Q: Which surface of the anti-adapter protein IraM does this nanobody have to cover?

Target sequence: MEWKVVETIASPESGTIFCKVETQYGLNYILWLKGDYYVRTGEIITTSNRGILINDRRRRVWIAQAMPFTSIGWMGFKQKNACPRQPARDGSSVHG

Starting nanobody: QVQLQESGGGLVQAGGSLRLSCAASGTISEYDPLGWYRQAPGKEREFVATIYGKENPNYADSVKGRFTISRDNAKNTVYLQMNSLKPEDTAVYYCAVLKIEFDRFLDLTAYWGQGTQVTVSS

Here is the predicted structure of the unmutated complex.
């Protein structure tokens, strides 16, 4: 399943990158990414039973949580995280 | 099981309007996304509009401002109001229920209707 990254918010406090993503089915979600890779707008996240790829390349990143997109929720993440630049701090904590 | 029935298709002149309806039966939550998709001859099926929950619509760029998706949860029905129709909108329109499992793989199962033909003459 492919998710196109529409917008990202890095959380320096939590080591999380929040991604607004869209599927090929036109559904919008917020993914909470952890890891060492700074995901950017326009990249494609591919999910499968073999893990995730970003632009067809394996990166040290995993999905910690997913939730349906809402404008109010997304604005809340933006307000809390005005100074992005801090990808996941240790990258090792939560694996599925 | 989920069953979907589209209606409201037909022949219309360019610049005209149509309203599509899709009645869903079976086990459907108000939080299951509903959508409209279309397939023109010789082309792949493409996204038109989706609605998640009560009022979270999303549209393909080609239909923004002309089409409106809405949902009546009491009737388990989704609608597509199509205004300012163009010959390029000619296609079979499909309704879908998209069930997403928020497990570690974000699995999606799509349940499709049989489709309704929309033909826009110039």
């Amino acid at each position: 399943m492919e998710w196109k990254v529409v917008e990202t918010i890095a959380s320096p406090e939590s080591g999380t990158i929040f991604c607004k993503v869209e599927t090929q089915y036109g559904l919008n979600y917020i993914l909470w990414l952890k890891g060492d890779y700074y995901v950017r707008t326009g990249e494609i996240i591919t999910t499968s039973n073999r893990g995730i790829l970003i632009n067809d390349r394996r990166r040290r990143v995993w999905i910690a949580q997913a939730m349906p997109f809402t404008s109010i929720g997304w604005m809340g993440f933006k307000q809390k995280n005005a100074c992005p630049r801090q990808p996941a701090r240790d990258g090792s904590s939560v694996h599925g | 099981q989920v069953q979907l029935q589209e209606s409201g298709g037909g022949l219309v002149q360019a610049g005209g309007s149509l309203r599509l309806s899709c009645a869903a039966s079976g086990t459907i939550s108000e939080y299951d996304p509903l959508g409209w998709y279309r397939q023109a001859p010789g082309k792949e099926r493409e996204f038109v509009a989706t609605i998640y929950g009560k009022e979270n619509p999303n549209y393909a760029d080609s239909v923004k401002g002309r089409f409106t998706i809405s949902r009546d949860n009491a009737k388990n029905t989704v609608y597509l109001q199509m205004n300012s129709l163009k010959p390029e909108d000619t296609a079979v329109y499909y309704c879908a229920v998209l069930k997403i499992e928020f497990d570690r793989f974000l699995d999606l199962t799509a349940y499709w209707g049989q489709g309704t033909q929309v033909t826009v003459s110039s």

A: A patch made mostly of strands, with adjoining loops and a little helix. All structures and binding changes described here are computed, not measured. Each design is compared with the reference, the best so far, and its mutations are kept only if it becomes the new reference.

Q: The starting binder has no reliable placement on IraM, so its contacts are unknown. Any binding benefit from Tyr52Gly, in CDR2?

A: No predicted benefit, and no harm. Removing the aromatic ring leaves the placement unresolved.

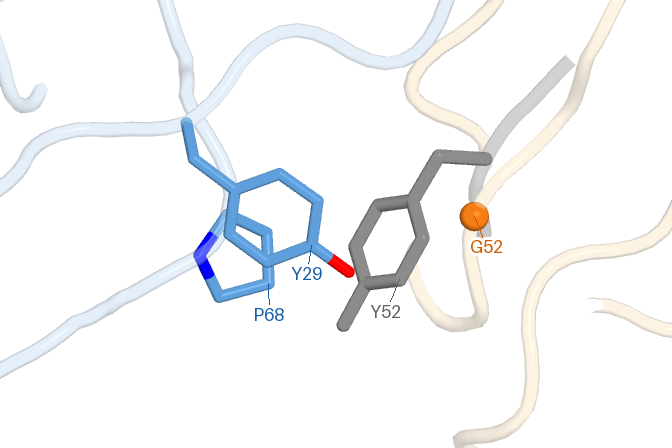
Tyr52Gly with target Tyr29 and Pro68, showing the old side chain in gray, the new residue in orange and the target's residues in blue. In every panel, a dashed line is a polar contact in that particular model; the text goes by what most predictions agree on, which may be fewer bonds.

Q: Does Pro33Ala, in CDR1, reduce the binder's hold?

A: No, the predicted hold is about the same. Alanine frees the backbone from proline's ring, but no clear binding mode emerges.

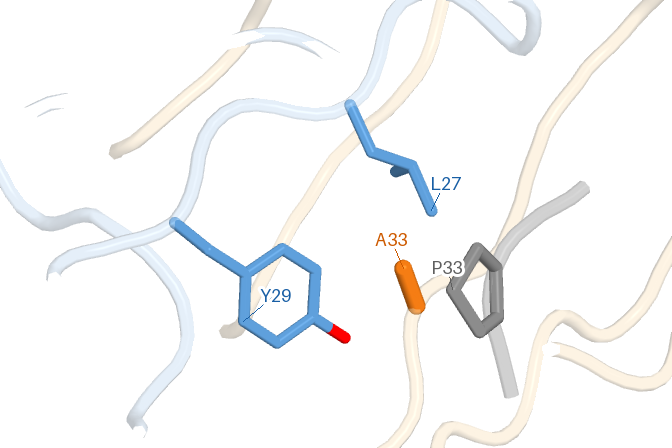
Pro33Ala with target Leu27 and Tyr29.

Q: Does Thr50Ser+Leu98Gly, spanning CDR2 and CDR3, leave binding intact?

A: No, it impairs predicted binding. Both mutations remove nonpolar surface, but the placement is uncertain and neither can be singled out.

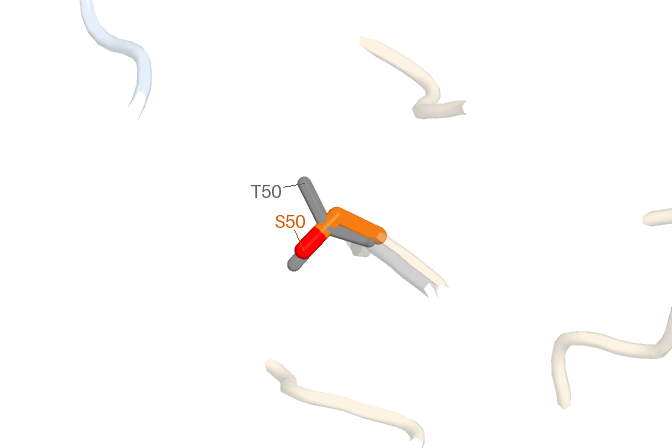
Thr50Ser, with the binders overlaid.

Q: Does Tyr52Phe+Ile100Val, also in CDR2 and CDR3, make it bind better?

A: No, modelled binding stays about the same. Binder Phe52 now rests on target Pro68 and binder Val100 on target Tyr29, though these contacts bring no evident advantage.

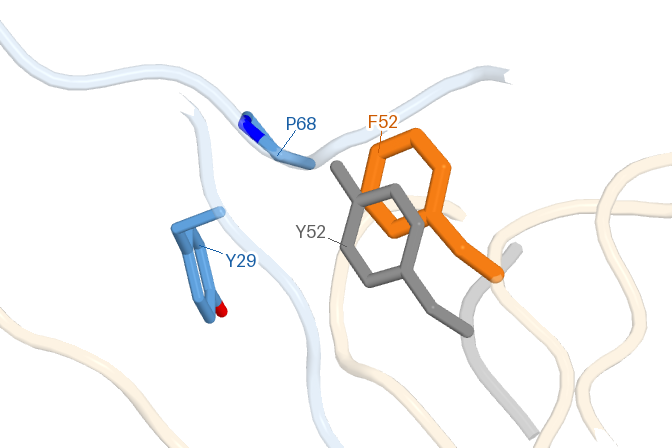
Tyr52Phe with target Tyr29 and Pro68.

Q: Any benefit from Leu98Ser alone?

A: None, it's a predicted liability. There are no dependable contacts to explain it, though a small polar residue may be a poor substitute for a hydrophobic one here.

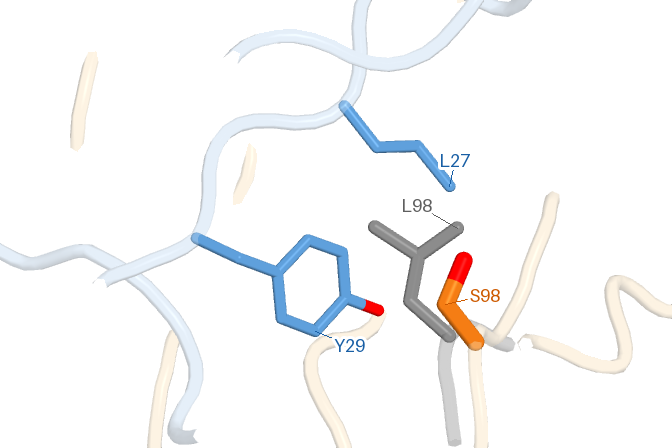
Leu98Ser in overlay, with target Leu27 and Tyr29.

Q: Does Phe102Val, in CDR3, loosen the hold?

A: No, the computed hold is largely unaffected. The valine finds no consistent partner on the target.

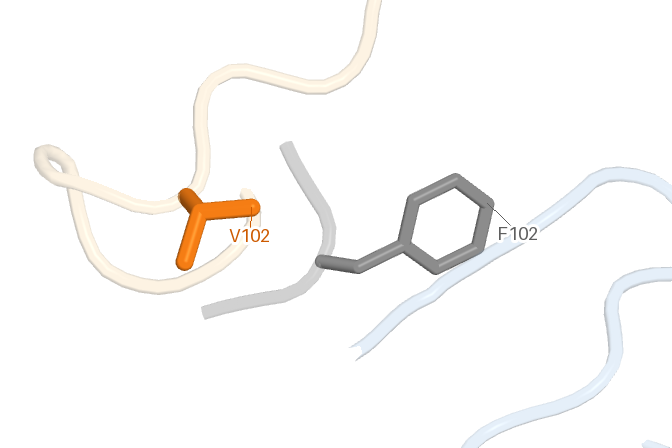
Phe102Val, with the binders overlaid.

Q: Binder Phe105 is also in CDR3, its contacts likewise unknown. Does Phe105Pro leave binding intact?

A: Yes, and it greatly improves predicted binding, so this becomes the reference. The binder now has a defined placement, with its Pro105 against target Ser48. Proline restricts the backbone and may hold CDR3 in a shape that fits.

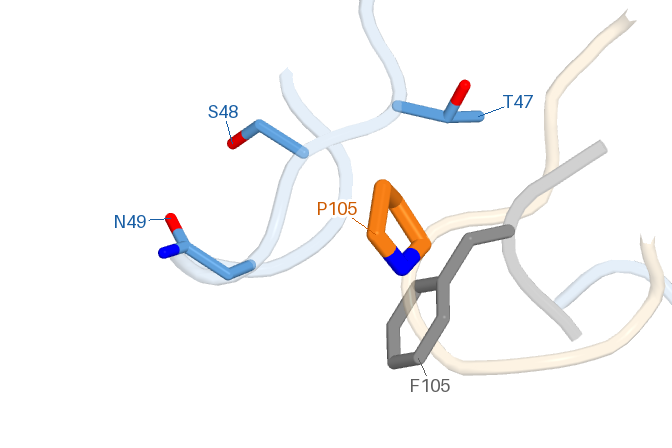
Phe105Pro with target Thr47, Ser48 and Asn49.

Q: In this reference's CDR3, Phe102 grazes target Ala66 and Asp107 grazes target Met1. Does Phe102Tyr+Asp107Glu improve binding?

A: No, predicted binding stays about level. Neither new residue keeps a steady contact. Binder Leu106 gains target Tyr29 and Leu31, while binder Leu108 trades target Met1 and Thr23 for Leu27, so gains and losses may cancel.

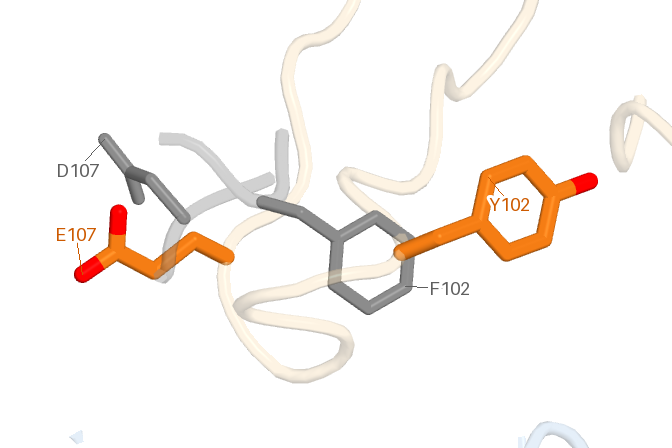
Phe102Tyr+Asp107Glu, with the binders overlaid.

Q: Binder Tyr52 lies against target Pro68 and Thr70, while binder Asp107 just reaches target Met1. Any benefit from Tyr52Trp+Asp107Val?

A: None, the pair is a predicted liability. Tryptophan keeps both partners and valine sits against target Met1, so the contacts don't explain the loss.

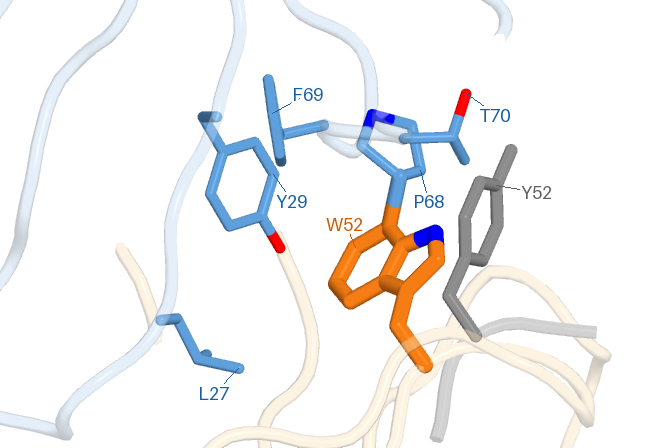
Tyr52Trp with target Leu27, Tyr29, Pro68, Phe69 and Thr70.

Q: Binder Leu108, in CDR3, nestles among target Met1, Thr23, Tyr25 and Tyr29, and binder Phe102 brushes target Ala66. Does Phe102Leu+Leu108Asp reduce the hold?

A: Yes, the predicted hold drops sharply, and the binder loses its defined placement. Putting a charge into that largely nonpolar cluster is a likely cause, though the mutations aren't separated here.

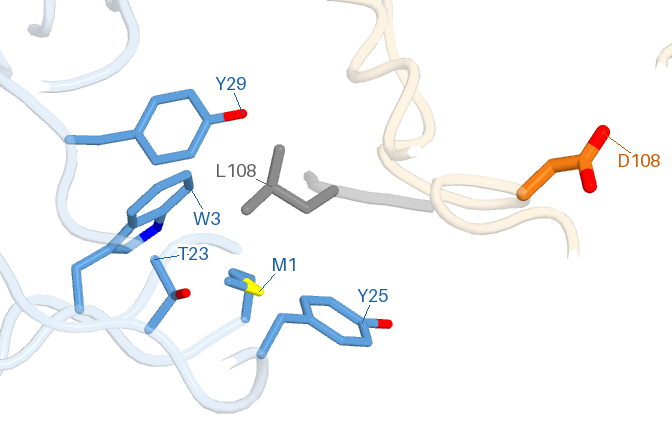
Leu108Asp in overlay, with target Met1, Trp3, Thr23, Tyr25 and Tyr29.

Q: Binder Ala110, late in CDR3, touches target Tyr25. Does Ala110Pro leave binding intact?

A: Yes, essentially untouched in the prediction. Proline meets the same tyrosine, and its rigidity seems to add nothing here.

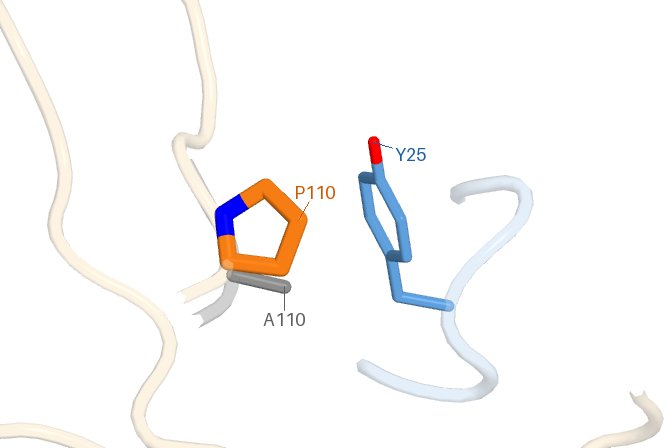
Ala110Pro with target Tyr25.

Q: Binder Tyr31, in CDR1, skims target Pro68, and binder Thr50 rests on target Leu27. Does Tyr31Met+Thr50Tyr make it bind better?

A: No, computed binding is about the same. Both positions keep their partners, but target Gly26 loses its contact with binder Phe47 and its backbone hydrogen bond with binder Asn58. The bulkier tyrosine may nudge those neighbors away.

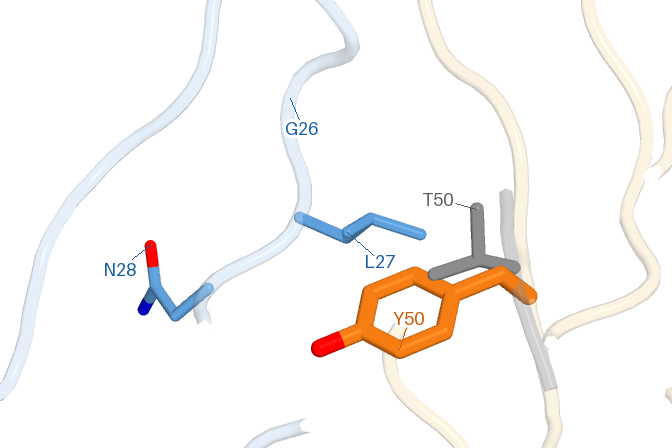
Thr50Tyr with target Gly26, Leu27 and Asn28.

Q: Binder Leu98 sits against target Tyr25 and Leu27. Any benefit from Leu98Val?

A: Yes, a predicted benefit, and it joins Phe105Pro in the reference. Valine keeps both contacts. Since serine fares worse than leucine in the starting binder, this position probably needs a hydrophobic side chain, with compact valine fitting more easily.

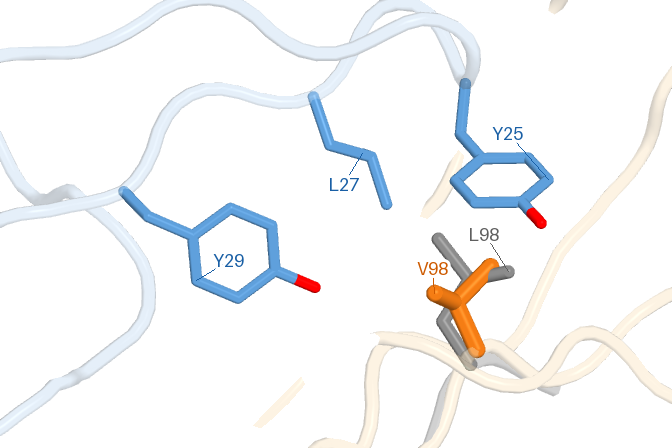
Leu98Val with target Tyr25, Leu27 and Tyr29.

Q: Binder Leu108 now touches target Met1, Trp3, Thr23, Tyr25 and Tyr29. Does Leu108Val weaken the hold?

A: Yes, the modelled hold is far weaker, and the placement becomes uncertain. Valine is hydrophobic but shorter, which suggests this cluster needs leucine's reach and shape as well as its nonpolar character.

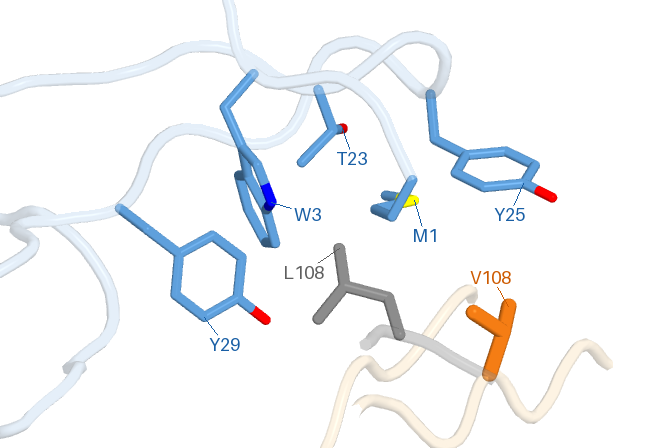
Leu108Val with target Met1, Trp3, Thr23, Tyr25 and Tyr29.

Q: Binder Asn56, in CDR2, contacts target Thr70, and binder Asp107 brushes target Met1 and Trp3. Does Asn56Gly+Asp107Phe leave binding intact?

A: No, it severely impairs predicted binding. Phenylalanine lies on target Met1, but glycine has no lasting contact. Binder Tyr52 loses target Thr70, while binder Glu55 picks it up and hydrogen-bonds to the backbone of target Ser71. Glycine may let CDR2 rearrange, though either mutation could be responsible.

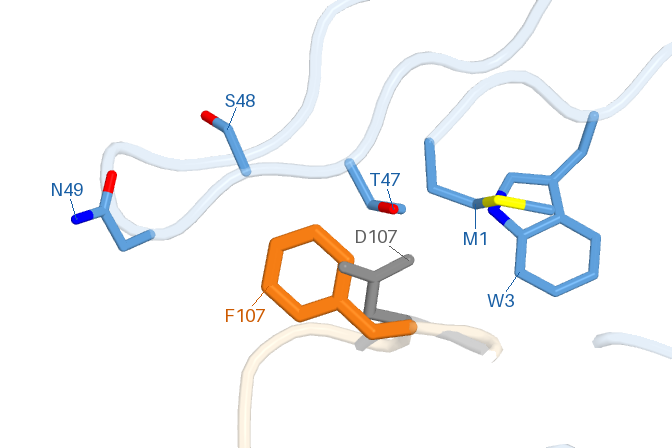
Asp107Phe with target Met1, Trp3, Thr47, Ser48 and Asn49.

Q: In the current reference, binder Phe102 rests on target Ala66. Does Phe102Val improve binding in this setting?

A: No, it is predicted to bind far worse. Valine makes no stable contact and the binder shifts. Its Tyr52, Ile100 and Pro105 lose target Thr70, Ala66 and Ser48, respectively. Binder Thr50 gains packing against target Gly26, and binder Glu55 meets target Thr70 and the Ser71 backbone. The ring probably steadies this arrangement, whereas the starting binder, which tolerates the same mutation, may have no settled fit to lose.

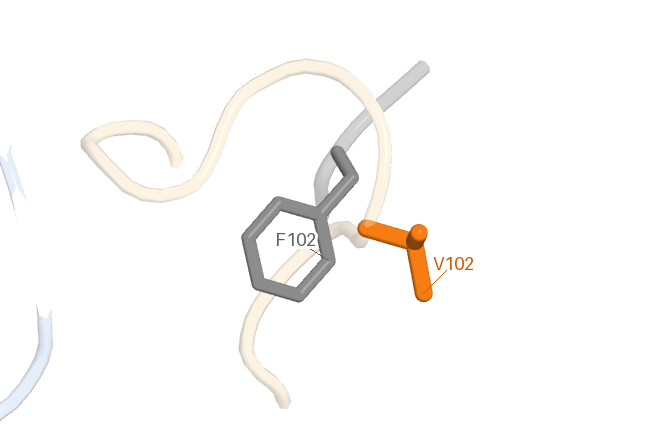
Phe102Val, with the binders overlaid.

Q: Binder Leu106, in CDR3, contacts target Trp3, Thr47, Ile63 and Ala66, and its backbone hydrogen-bonds to that threonine. Any benefit from Leu106Thr?

A: None, it's a large predicted liability. The hydrogen bond and the contacts with target Trp3 and Ile63 survive, but packing against target Thr47 and Ala66 goes. Binder Phe102 gains target Gln65, and binder Asp107 settles on target Met1. The smaller, more polar threonine probably underfills a hydrophobic patch.

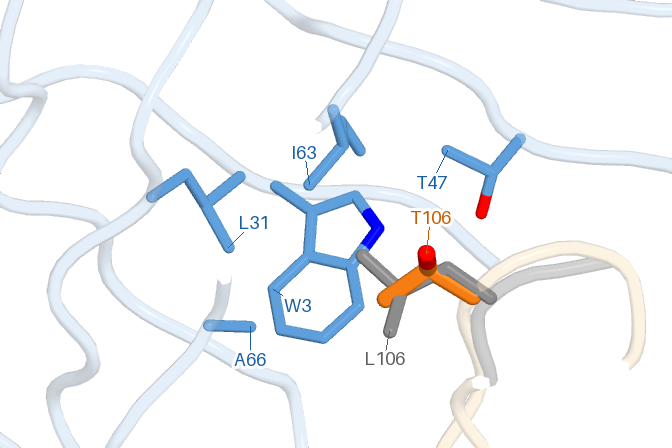
Leu106Thr with target Trp3, Leu31, Thr47, Ile63 and Ala66.

Q: Binder Ile100 lies against target Tyr29 and Ala66, and binder Asp107 still grazes target Met1 and Trp3. Does Ile100Leu+Asp107Thr reduce the hold?

A: No, the predicted hold becomes firmer, and both mutations enter the reference. Each position keeps its partners, while binder Phe102 gains target Ile63, Ala64 and Gln65. Altered branching or the lost charge may help that ring settle, but neither mutation can take sole credit.

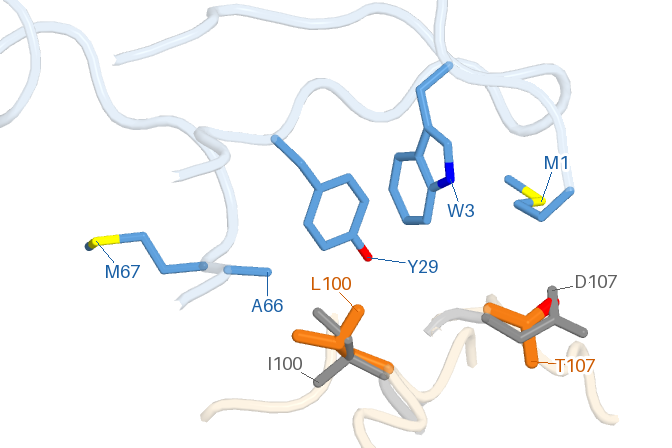
Ile100Leu+Asp107Thr with target Met1, Trp3, Tyr29, Ala66 and Met67.

Q: Which design comes out best overall?

A: The one carrying Leu98Val+Ile100Leu+Phe105Pro+Asp107Thr. It is predicted to bind far better than the start, with a confidently modelled interface.

Its sequence: QVQLQESGGGLVQAGGSLRLSCAASGTISEYDPLGWYRQAPGKEREFVATIYGKENPNYADSVKGRFTISRDNAKNTVYLQMNSLKPEDTAVYYCAVVKLEFDRPLTLTAYWGQGTQVTVSS

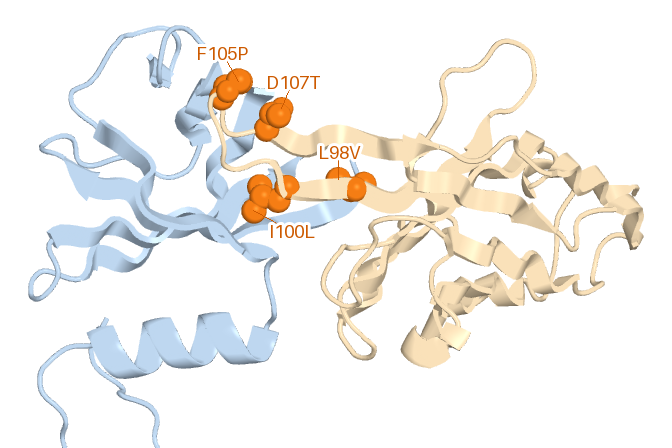
The whole final complex, with the target pale blue, the binder pale orange and side chains that differ from the start as orange spheres.

Q: So what does IraM want from a binder?

A: The predictions favor a CDR3 with closely fitted hydrophobic side chains. Binder Leu108 fills the cluster around target Trp3, Tyr25 and Tyr29, binder Leu106 spans target Trp3, Thr47, Ile63 and Ala66, and an aromatic ring at binder position 102 covers the target strand from Ile63 to Ala66. They also favor proline at binder position 105, valine at 98, and leucine at 100 paired with threonine at 107.

Outside CDR3, binder Tyr37 in the framework, along with Thr50 and Asn58, hydrogen-bonds to the target backbone at Tyr25 or Gly26. Binder Tyr52 and Asn56 cover the target loop around Thr70.

The predictions argue against shortening the binder's Leu106 or Leu108, removing its ring at 102, or placing a small polar residue at 98. Valine and phenylalanine at binder position 107 also deserve caution, although both appear only alongside another mutation.